Substitutions in a minibinder against a bacterial TetR-type protein

The target is a bacterial protein containing a TetR-type helix-turn-helix domain. Its binding site spans helices and loops and mixes charged side chains with aromatic and amide groups.

Target sequence: MKKNVPERKEIIQAEYRKLMLAAAEKVIIRRGYGAATMDEIAREAEFSKATIYKYFNNKAELLLAIILQYVEEIRAKMAEIQQSALQPDLKLKKIIESILKIQSEKENISRLFILDKSLHDFLHRFFIATRKEDNRQFQQILKLFKSKREEINRLGCLVIKEGIEQGKFVKCAPETIIKYVGATVEGLLHARYWESHQFLPEEETEEIFKFIMEGIGRQSLQKGEHK

Starting minibinder, 84 residues: NREELEKKIEKLKKKIKELEKELKEVGEKIKKLKEKMKKKGDGGVTEEDFEEYERLWNQYFDLSNDLFWTEVKLYFAQAELRRL

Predicted structure:
């Protein structure tokens, strides 16, 4: 009989990584990305430098792992919603709400992603420009980000396609709509940091959803003559 | 003008080649130091080793950032030249 339970060594290593990521997040929030050091992160996590360097070569790998964790949380929530019994228009609304809530719960680190220049410049280069052959681990991390982004887009597209099939949405290009939904959510998050206003996920979900549905939603005009 | 823009483009191209060379050299130093530290084992790695490893990574990221923004400058300079 084969067991799929992880080896005890793998369980311990996963727990150590979680502790290191939590410590790194705290240090980066406290110091900013540029000032954060591996020494301070190791101390925060209560590990030796030797131990933390077994898992991460530098603070950039820690930062990228923190971001991967957030991206996976979004992917997992979208997968759950896509599989649910909700109507497709409500699935889309719930996806938007979930993304905004996850970002609100991580507001301190999310604010740094936009406002911390060294962090922003690093992320911008890493995700937009093609990395050269200089670091195999960064290449592997980038491939994992691409895979997770592709799955997120696929899940969103499935919701839009379902809505078209069920008559909730007009015919549209699902990939384009999901891109615009993502851009709209990101734009809202950026506008907040400029205006220093409170993050209110439920209200913002209603506004964004209304905006989207006025563009792609199907009115029941053909069917609703009896209302 | 056109001549000034062409000179800027050539200067940017030269800088990119220099940054790529430096980035590769620092990358090799990082690889060699990582291997040296691995051979020493947990108890043999010194504080000076950790400091140098972090310094090399900081240098690597500084060069990588400079390369990226130099490439951006080149892109815009070339786009401007195409409009002339």
């Amino acid at each position: 009989m084969k067991k799929n339970v992880p080896e005890r060594k793998e369980i311990i290593q996963a727990e150590y990584r979680k502790l290191m990521l939590a410590a790194a997040e705290k240090v980066i929030i406290r110091r900013g990305y540029g000032a954060a050091t591996m020494d301070e992160i190791a101390r925060e996590a209560e590990f030796s430098k030797a131990t933390i360097y077994k898992y991460f070569n530098n603070k950039a790998e820690l930062l990228l792992a923190i971001i991967l964790q957030y991206v996976e949380e979004i992917r997992a929530k979208m997968a759950e919603i896509q599989q649910s019994a909700l109507q497709p228009d409500l699935k889309l609304k719930k996806i938007i709400e979930s993304i905004l809530k996850i970002q609100s719960e991580k507001e301190n680190i999310s604010r740094l992603f936009i406002l911390d220049k060294s962090l922003h410049d690093f992320l911008h280069r890493f995700f937009i420009a093609t990395r050269k052959e200089d670091n195999r681990q960064f290449q592997q991390i980038l491939k994992l980000f691409k895979s997770k982004r592709e799955e997120i887009n696929r899940l969103g597209c499935l919701v839009i396609k379902e809505g078209i099939e069920q008559g909730k949405f007009v015919k549209c290009a699902p990939e384009t709509i999901i891109k615009y939904v993502g851009a709209t959510v990101e734009g809202l998050l950026h506008a907040r940091y400029w205006e220093s206003h409170q993050f209110l996920p439920e209200e913002e979900t209603e506004e964004i959803f209304k905006f989207i549905m006025e563009g792609i939603g199907r009115q029941s005009l053909q069917k609703g003559e009896h209302k | 003008n056109r001549e000034e823009l062409e000179k800027k483009i050539e200067k940017l191209k030269k800088k990119i080649k220099e940054l790529e060379k430096e980035l590769k050299e620092v990358g090799e130093k990082i690889k060699k130091l990582k291997e040296k530290m691995k051979k020493k084992g947990d108890g043999g790695v010194t504080e000076e080793d950790f400091e140098e490893y972090e310094r090399l990574w900081n240098q690597y990221f500084d060069l990588s950032n400079d390369l990226f923004w130099t490439e951006v400058k080149l892109y815009f300079a070339q786009a401007e030249l195409r409009r002339l």

All structures and outcomes here are computed, and none has been confirmed by experiment. Each mutant is made from, and compared with, the best design so far, called the template. Substitutions carry forward only where a mutant becomes the template.

1. The first mutant carries S64M, N65D and F68H in helix 2. Originally, S64 hydrogen-bonds to target R125, N65 grazes target D121 and R125, and F68 rests against target R125 and A129. In this variant, the binder's predicted hold on the target is essentially unchanged. The pose shifts: M64 has no stable partner, while D65 forms a salt bridge with R125 and H68 lies against it. Gains and losses may cancel.

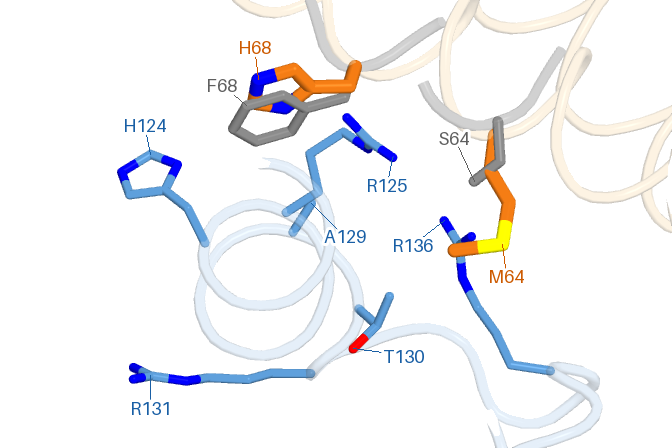
F68H and S64M near target H124, R125 and A129, with old side chains gray, new ones orange and target residues blue. The close-ups each come from a single predicted structure, whose polar contacts are dashed; the text follows the consensus of the predictions, so the two can differ.

2. V45T alters a loop residue with no lasting target contact, and F50Y a helix 2 ring lying against target K49, A50 and Y53. According to the prediction, the pair makes the binder better at holding the target, and this mutant becomes the template. Y50 keeps the same partners and T45 stays unengaged. Elsewhere, binder D42 and F68 reach target A50 and H124, respectively, and S64 loses its hydrogen bonding. The tyrosine seems the likelier contributor, but is not tested alone.

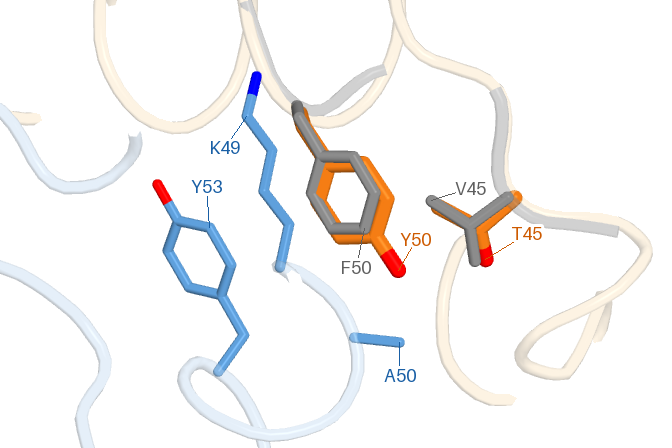
F50Y and V45T, shown with target K49, A50 and Y53.

3. E47R, E54D and N65T all fall in helix 2. E47 forms a salt bridge with target K49, E54 contacts target T37 and M38 and hydrogen-bonds to the M38 backbone, and N65 leans on target R125. This variant is predicted to lose much of its affinity. It cannot be placed reliably on the target. Arginine may repel K49, and aspartate may be too short to reach M38.

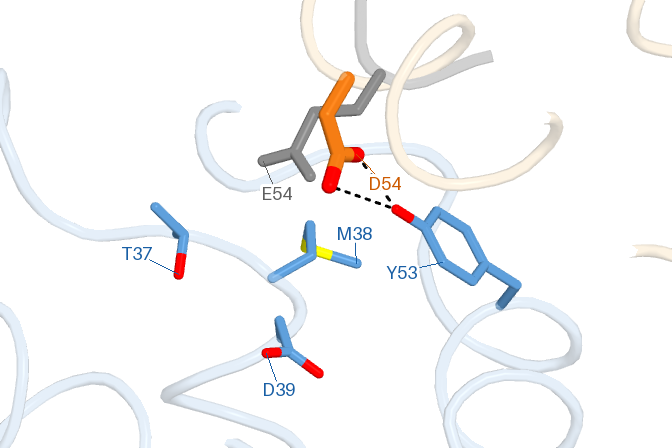
E54D beside target T37, M38 and D39.

4. F61N and N65T change helix 2, where F61 nestles among target N58, A60, F122 and F138, and N65 touches target R125. The predicted result: a worse binder. N61 hydrogen-bonds to R125, T65 only brushes it, and binder F68 leaves target H124. The new polar contact apparently fails to repay the lost aromatic packing in this background.

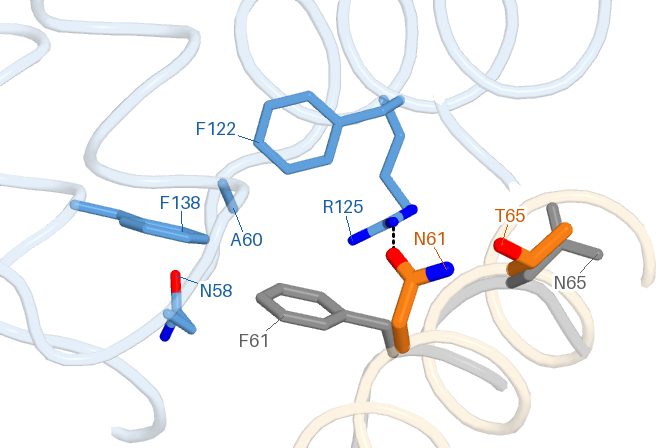
F61N and N65T among target N58, A60, F122, R125 and F138.

5. F61N and N65T return together with F68H, which replaces a ring lying on target H124, R125 and I128. In this variant, the binder's modelled hold is stronger, and it becomes the template. H68 hydrogen-bonds to H124 while still touching R125, N61 bonds to R125, and T65 meets target D121. Binder E20 and L67 also settle against target R131. Only F68H separates this mutant from the previous one, so histidine makes the difference here, plausibly by combining ring packing with a hydrogen bond.

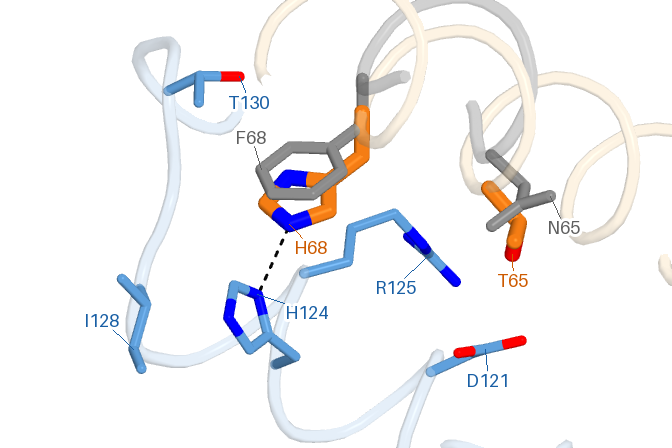
F68H and N65T with target D121, H124 and R125.

6. D42R, L67Y and H68Q span the loop and helix 2. D42 touches target A50 and pairs with target K54, L67 lies along target R131, and H68 bonds to target H124. According to the prediction, these substitutions make the binder far worse at holding the target. No dependable bound arrangement emerges. Repulsion from K54, crowding near R131 and loss of the histidine ring are all possible causes.

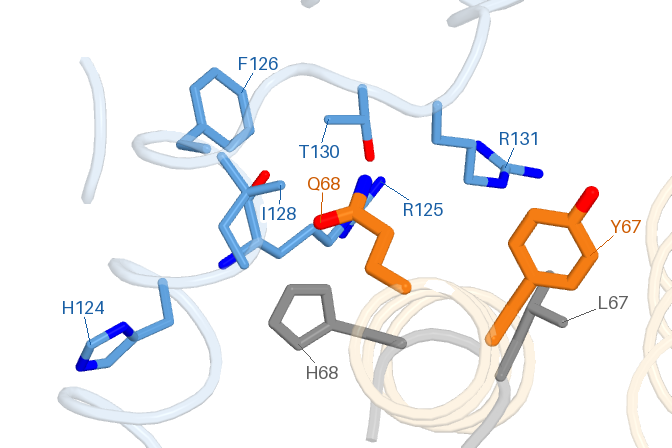
H68Q and L67Y near target H124, R125 and R131.

7. D42S replaces the loop acid paired with target K54, and Y50L the ring against target K49, A50 and Y53. The variant loses predicted affinity. L50 retains those neighbours, but S42 scarcely reaches K54. The missing salt bridge could explain the decline, as could a poorer fit of leucine to a surface that suits a flat ring.

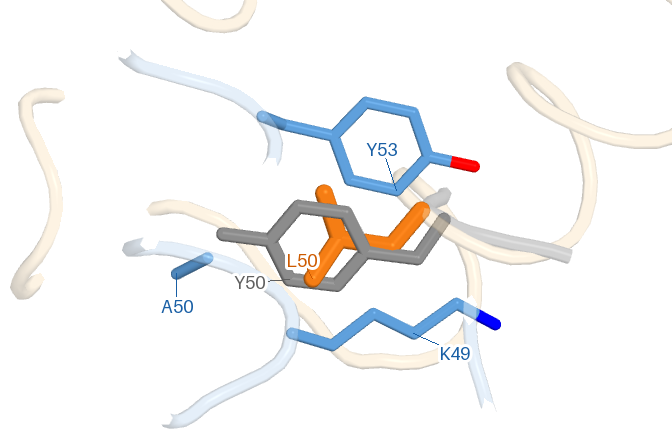
Y50L against target K49, A50 and Y53.

8. K34Q in helix 1 accompanies E47K and Y53E in helix 2. Binder K34 and Y53 hydrogen-bond to target N57, that tyrosine also contacts the target's own Y53, and E47 pairs with target K49 while lying near target D39. The computed outcome: a much worse binder. Its position on the target is uncertain. Charge reversal beside K49 and removal of aromatic packing may both contribute.

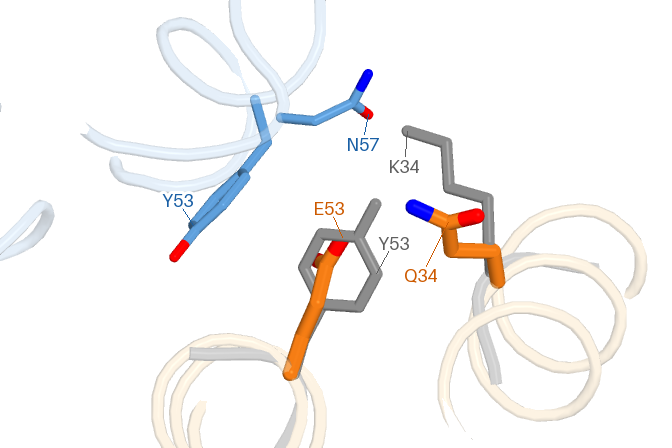
Y53E and K34Q near target Y53 and N57, with the mutant laid onto the template's pose.

9. S64D and T65Y alter adjacent helix 2 residues that rest on target R125 and D121, respectively. In this variant, the binder's predicted hold is much weaker. D64 gains a salt bridge with R125 and Y65 contacts D121 and R125, but binder E20 separates from target R131 and H68 no longer packs against target H124. The new local contacts may come at the expense of the surrounding fit.

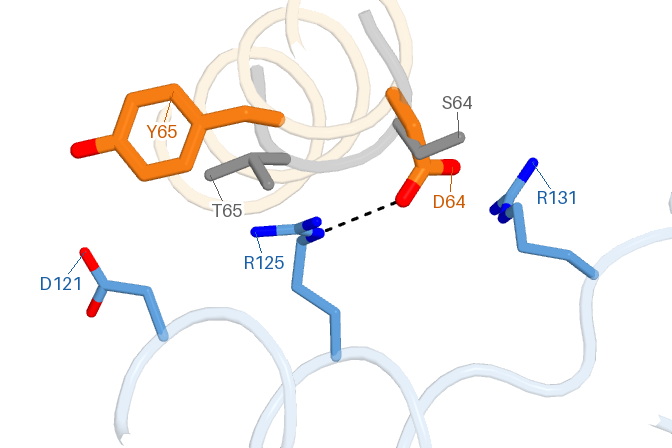
T65Y and S64D with target D121, R125 and R131.

10. W57N and L67I lie in helix 2, where W57 covers target N57, N58 and F138, and L67 contacts target R131. According to the prediction, they make the binder far worse at holding the target. The new asparagine hydrogen-bonds to N58, but I67 hardly meets R131, and binder Y53 loses target N57. The large indole may both fill space and support the neighbouring tyrosine.

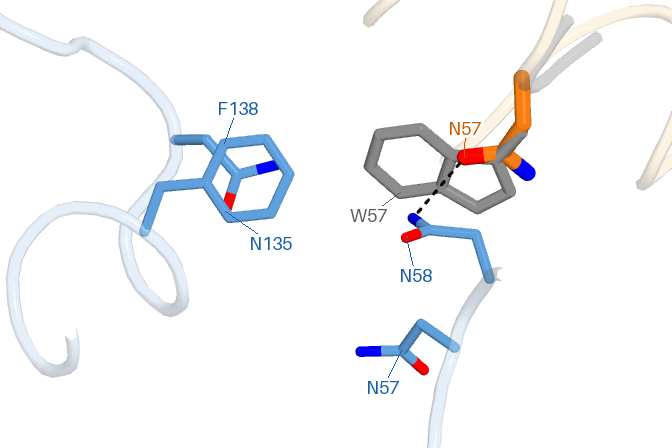
W57N near target N57, N58 and F138.

11. E51D and E71D shorten two helix 2 acids. E51 only skims target K49, whereas E71 hydrogen-bonds to target T130 and forms a salt bridge with target R131. The variant gains predicted affinity and becomes the template. D51 now forms a salt bridge with K49, D71 preserves the glutamate's interactions, and binder E47 no longer sits close to the like-charged target D39. Better charge pairing around K49 is a plausible reason, although neither substitution is isolated.

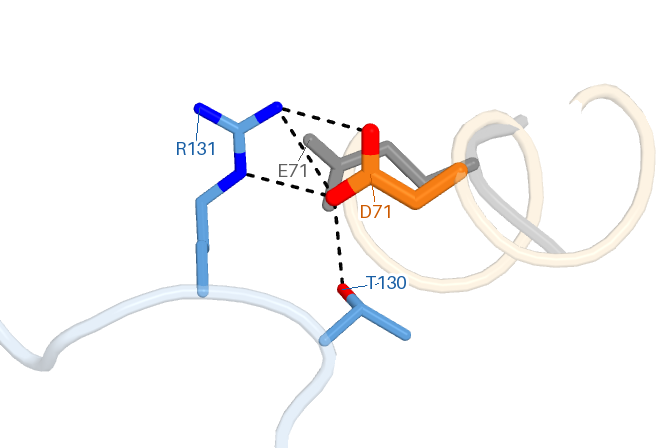
E71D beside target T130 and R131.

12. L67M and D71L change helix 2 residues that both contact target R131, with D71 also bonding to target T130. The modelled result: a worse binder. L71 still lies against both but can form neither a hydrogen bond nor a salt bridge, and M67 makes only glancing contact. Binder W69 also loses its hydrogen bond to target D121. Packing alone probably cannot replace these polar interactions.

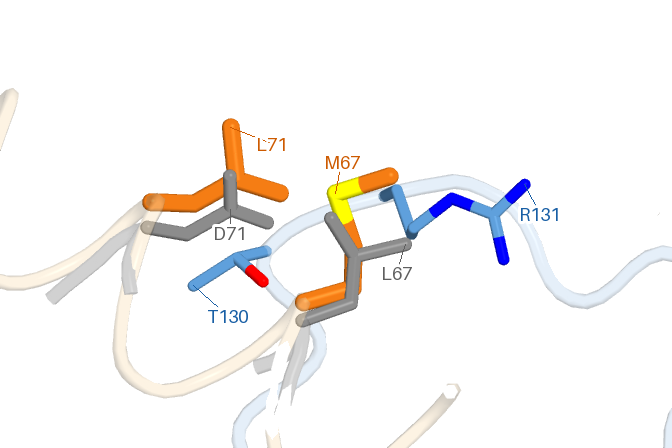
D71L and L67M with target T130 and R131.

13. In helix 2, E47D shortens an acid paired with target K49, and Y75M replaces a residue with no persistent target contact. In this variant, the binder's computed hold is about the same. D47 nearly loses touch with K49, and M75 remains unengaged. The salt bridge from position 47 may be dispensable because binder D51 also pairs with K49.

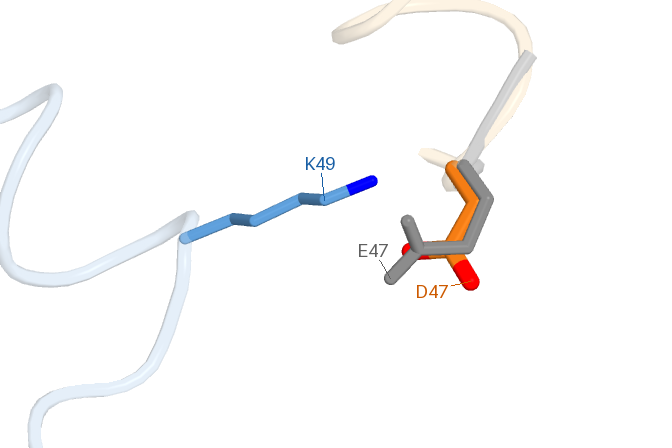
E47D beside target K49.

14. E20H in helix 1 joins D51L and D71G in helix 2. E20 and D71 form salt bridges with target R131, D71 also bonds to target T130, and D51 pairs with target K49. According to the prediction, the set makes the binder much worse at holding the target. None of the new residues keeps a stable contact, suggesting that removing charge pairing at both ends of the site is costly.

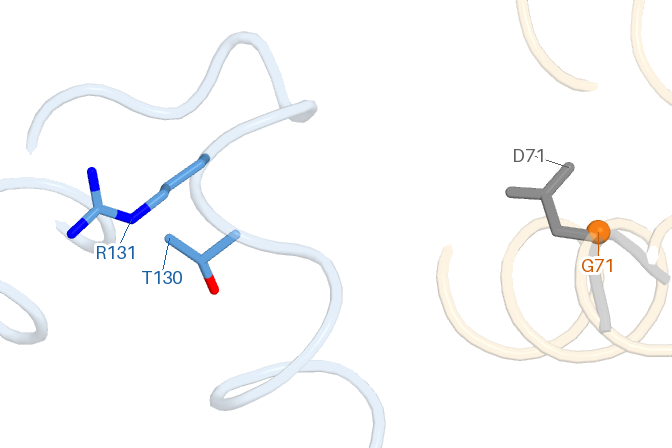
D71G near target T130 and R131.

15. K38D changes a helix 1 residue without a regular target partner. In helix 2, S64M and V72I replace residues that rest on target R125 and graze target T130, respectively. The variant roughly keeps its predicted affinity. M64 contacts R125 and I72 sits more fully against T130, while binder K34 loses its hydrogen bond to target N57. The extra nonpolar bulk appears to bring little net benefit.

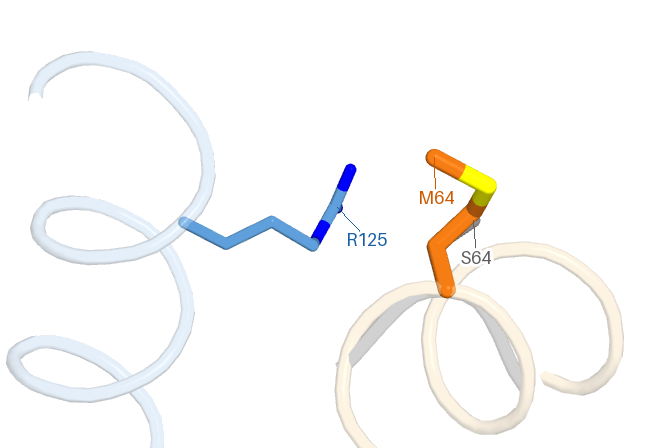
S64M beside target R125.

16. K34R replaces the helix 1 lysine bonded to target N57, and Y50H the helix 2 ring against target K49, A50 and Y53. The predicted outcome: a worse binder. R34 makes only marginal contact with N57, H50 keeps the tyrosine's neighbours, and binder D42 shifts its packing from A50 to target K54. Since the previous mutant tolerates losing the K34 bond, the smaller ring may be the greater liability.

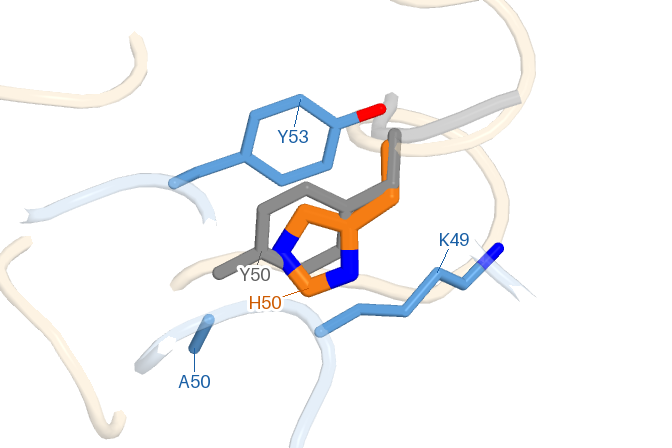
Y50H against target K49, A50 and Y53.

17. E20H, W57S and L67Q involve both helices. E20 pairs with target R131, L67 lies along that arginine, and W57 covers target N57 and N58. In this variant, the binder's expected hold is weaker. Q67 adds a hydrogen bond to R131, but H20 and S57 disengage. Binder Y53 again loses target N57, which fits a supporting role for the tryptophan.

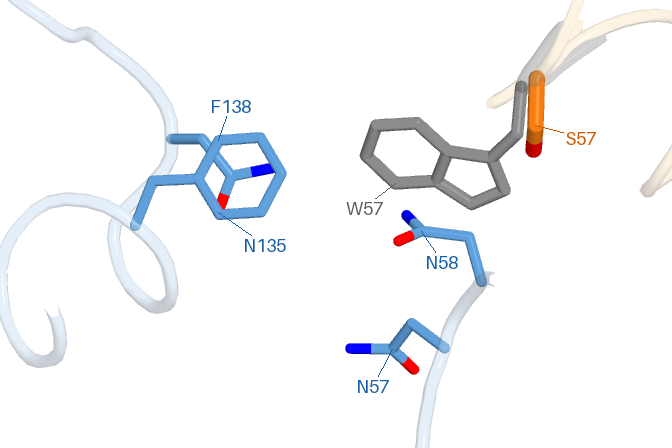
W57S near target N57, N58 and F138.

18. T65N, H68Y and D71E lie in helix 2. T65 touches target D121, H68 engages target H124 and R125, and D71 bonds to target T130 and R131. According to the prediction, the combination makes the binder worse at holding the target. Y68 keeps the H124 hydrogen bond and reaches target A129, but N65 makes only slight contact and E71 retains just the R131 salt bridge. Binder W69 loses its D121 bond and H124 packing, perhaps because the larger ring displaces it.

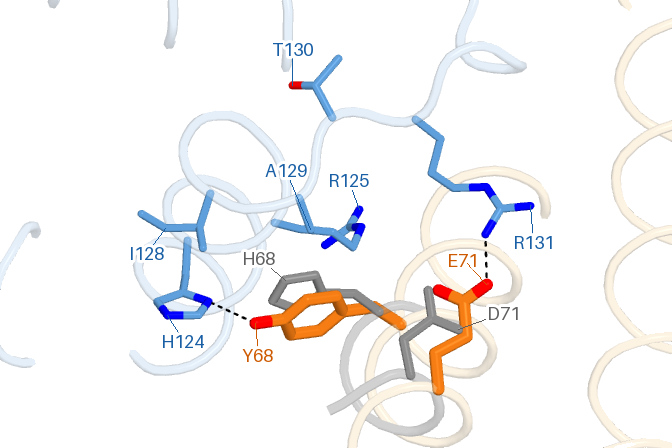
H68Y and D71E with target H124, R125, A129, T130 and R131.

The best design overall is mutant 11, which carries V45T, F50Y, E51D, F61N, N65T, F68H and E71D. It is predicted to bind far better than the starting design, and its interface is modelled with confidence.

Final sequence: NREELEKKIEKLKKKIKELEKELKEVGEKIKKLKEKMKKKGDGGTTEEDYDEYERLWNQYNDLSTDLHWTDVKLYFAQAELRRL

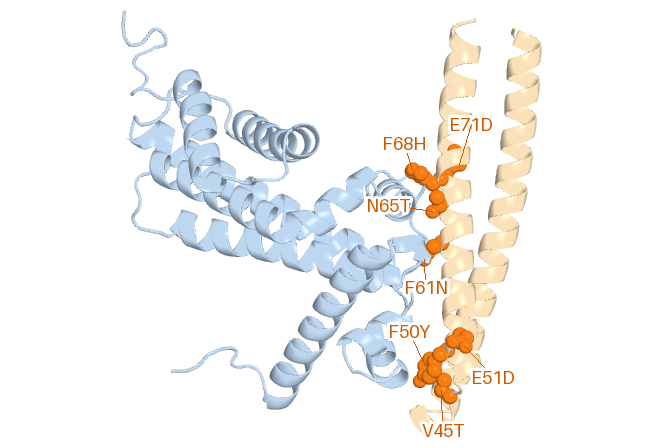
The final complex, with the target pale blue, the binder pale orange and side chains that differ from the start as orange spheres.

The predictions favor a binder that lays helix 2 across the site, with acids facing the basic residues at either end. Binder D42 meets target K54, D51 and E47 meet target K49, and E20 and D71 meet target R131, with D71 also bonding to target T130. Between these, the favored design keeps large aromatics at binder positions 50, 53 and 57, covering the target from K49 to N58, and a glutamate at 54 that reaches the target's M38 backbone. Toward target D121, H124 and R125, it uses compact polar residues: N61 and T65 are favored when accompanied by H68, the only substitution whose effect is isolated. The other preferences are inferred from combined changes.

Binder positions 38, 72 and 75 tolerate the substitutions tried, as do 47 with aspartate and 64 with methionine. The predictions argue against reversing or removing the interface acids, shrinking the aromatics at 50, 53 and 57, or placing tyrosine at 65 or 68, even where the replacement makes new contacts of its own.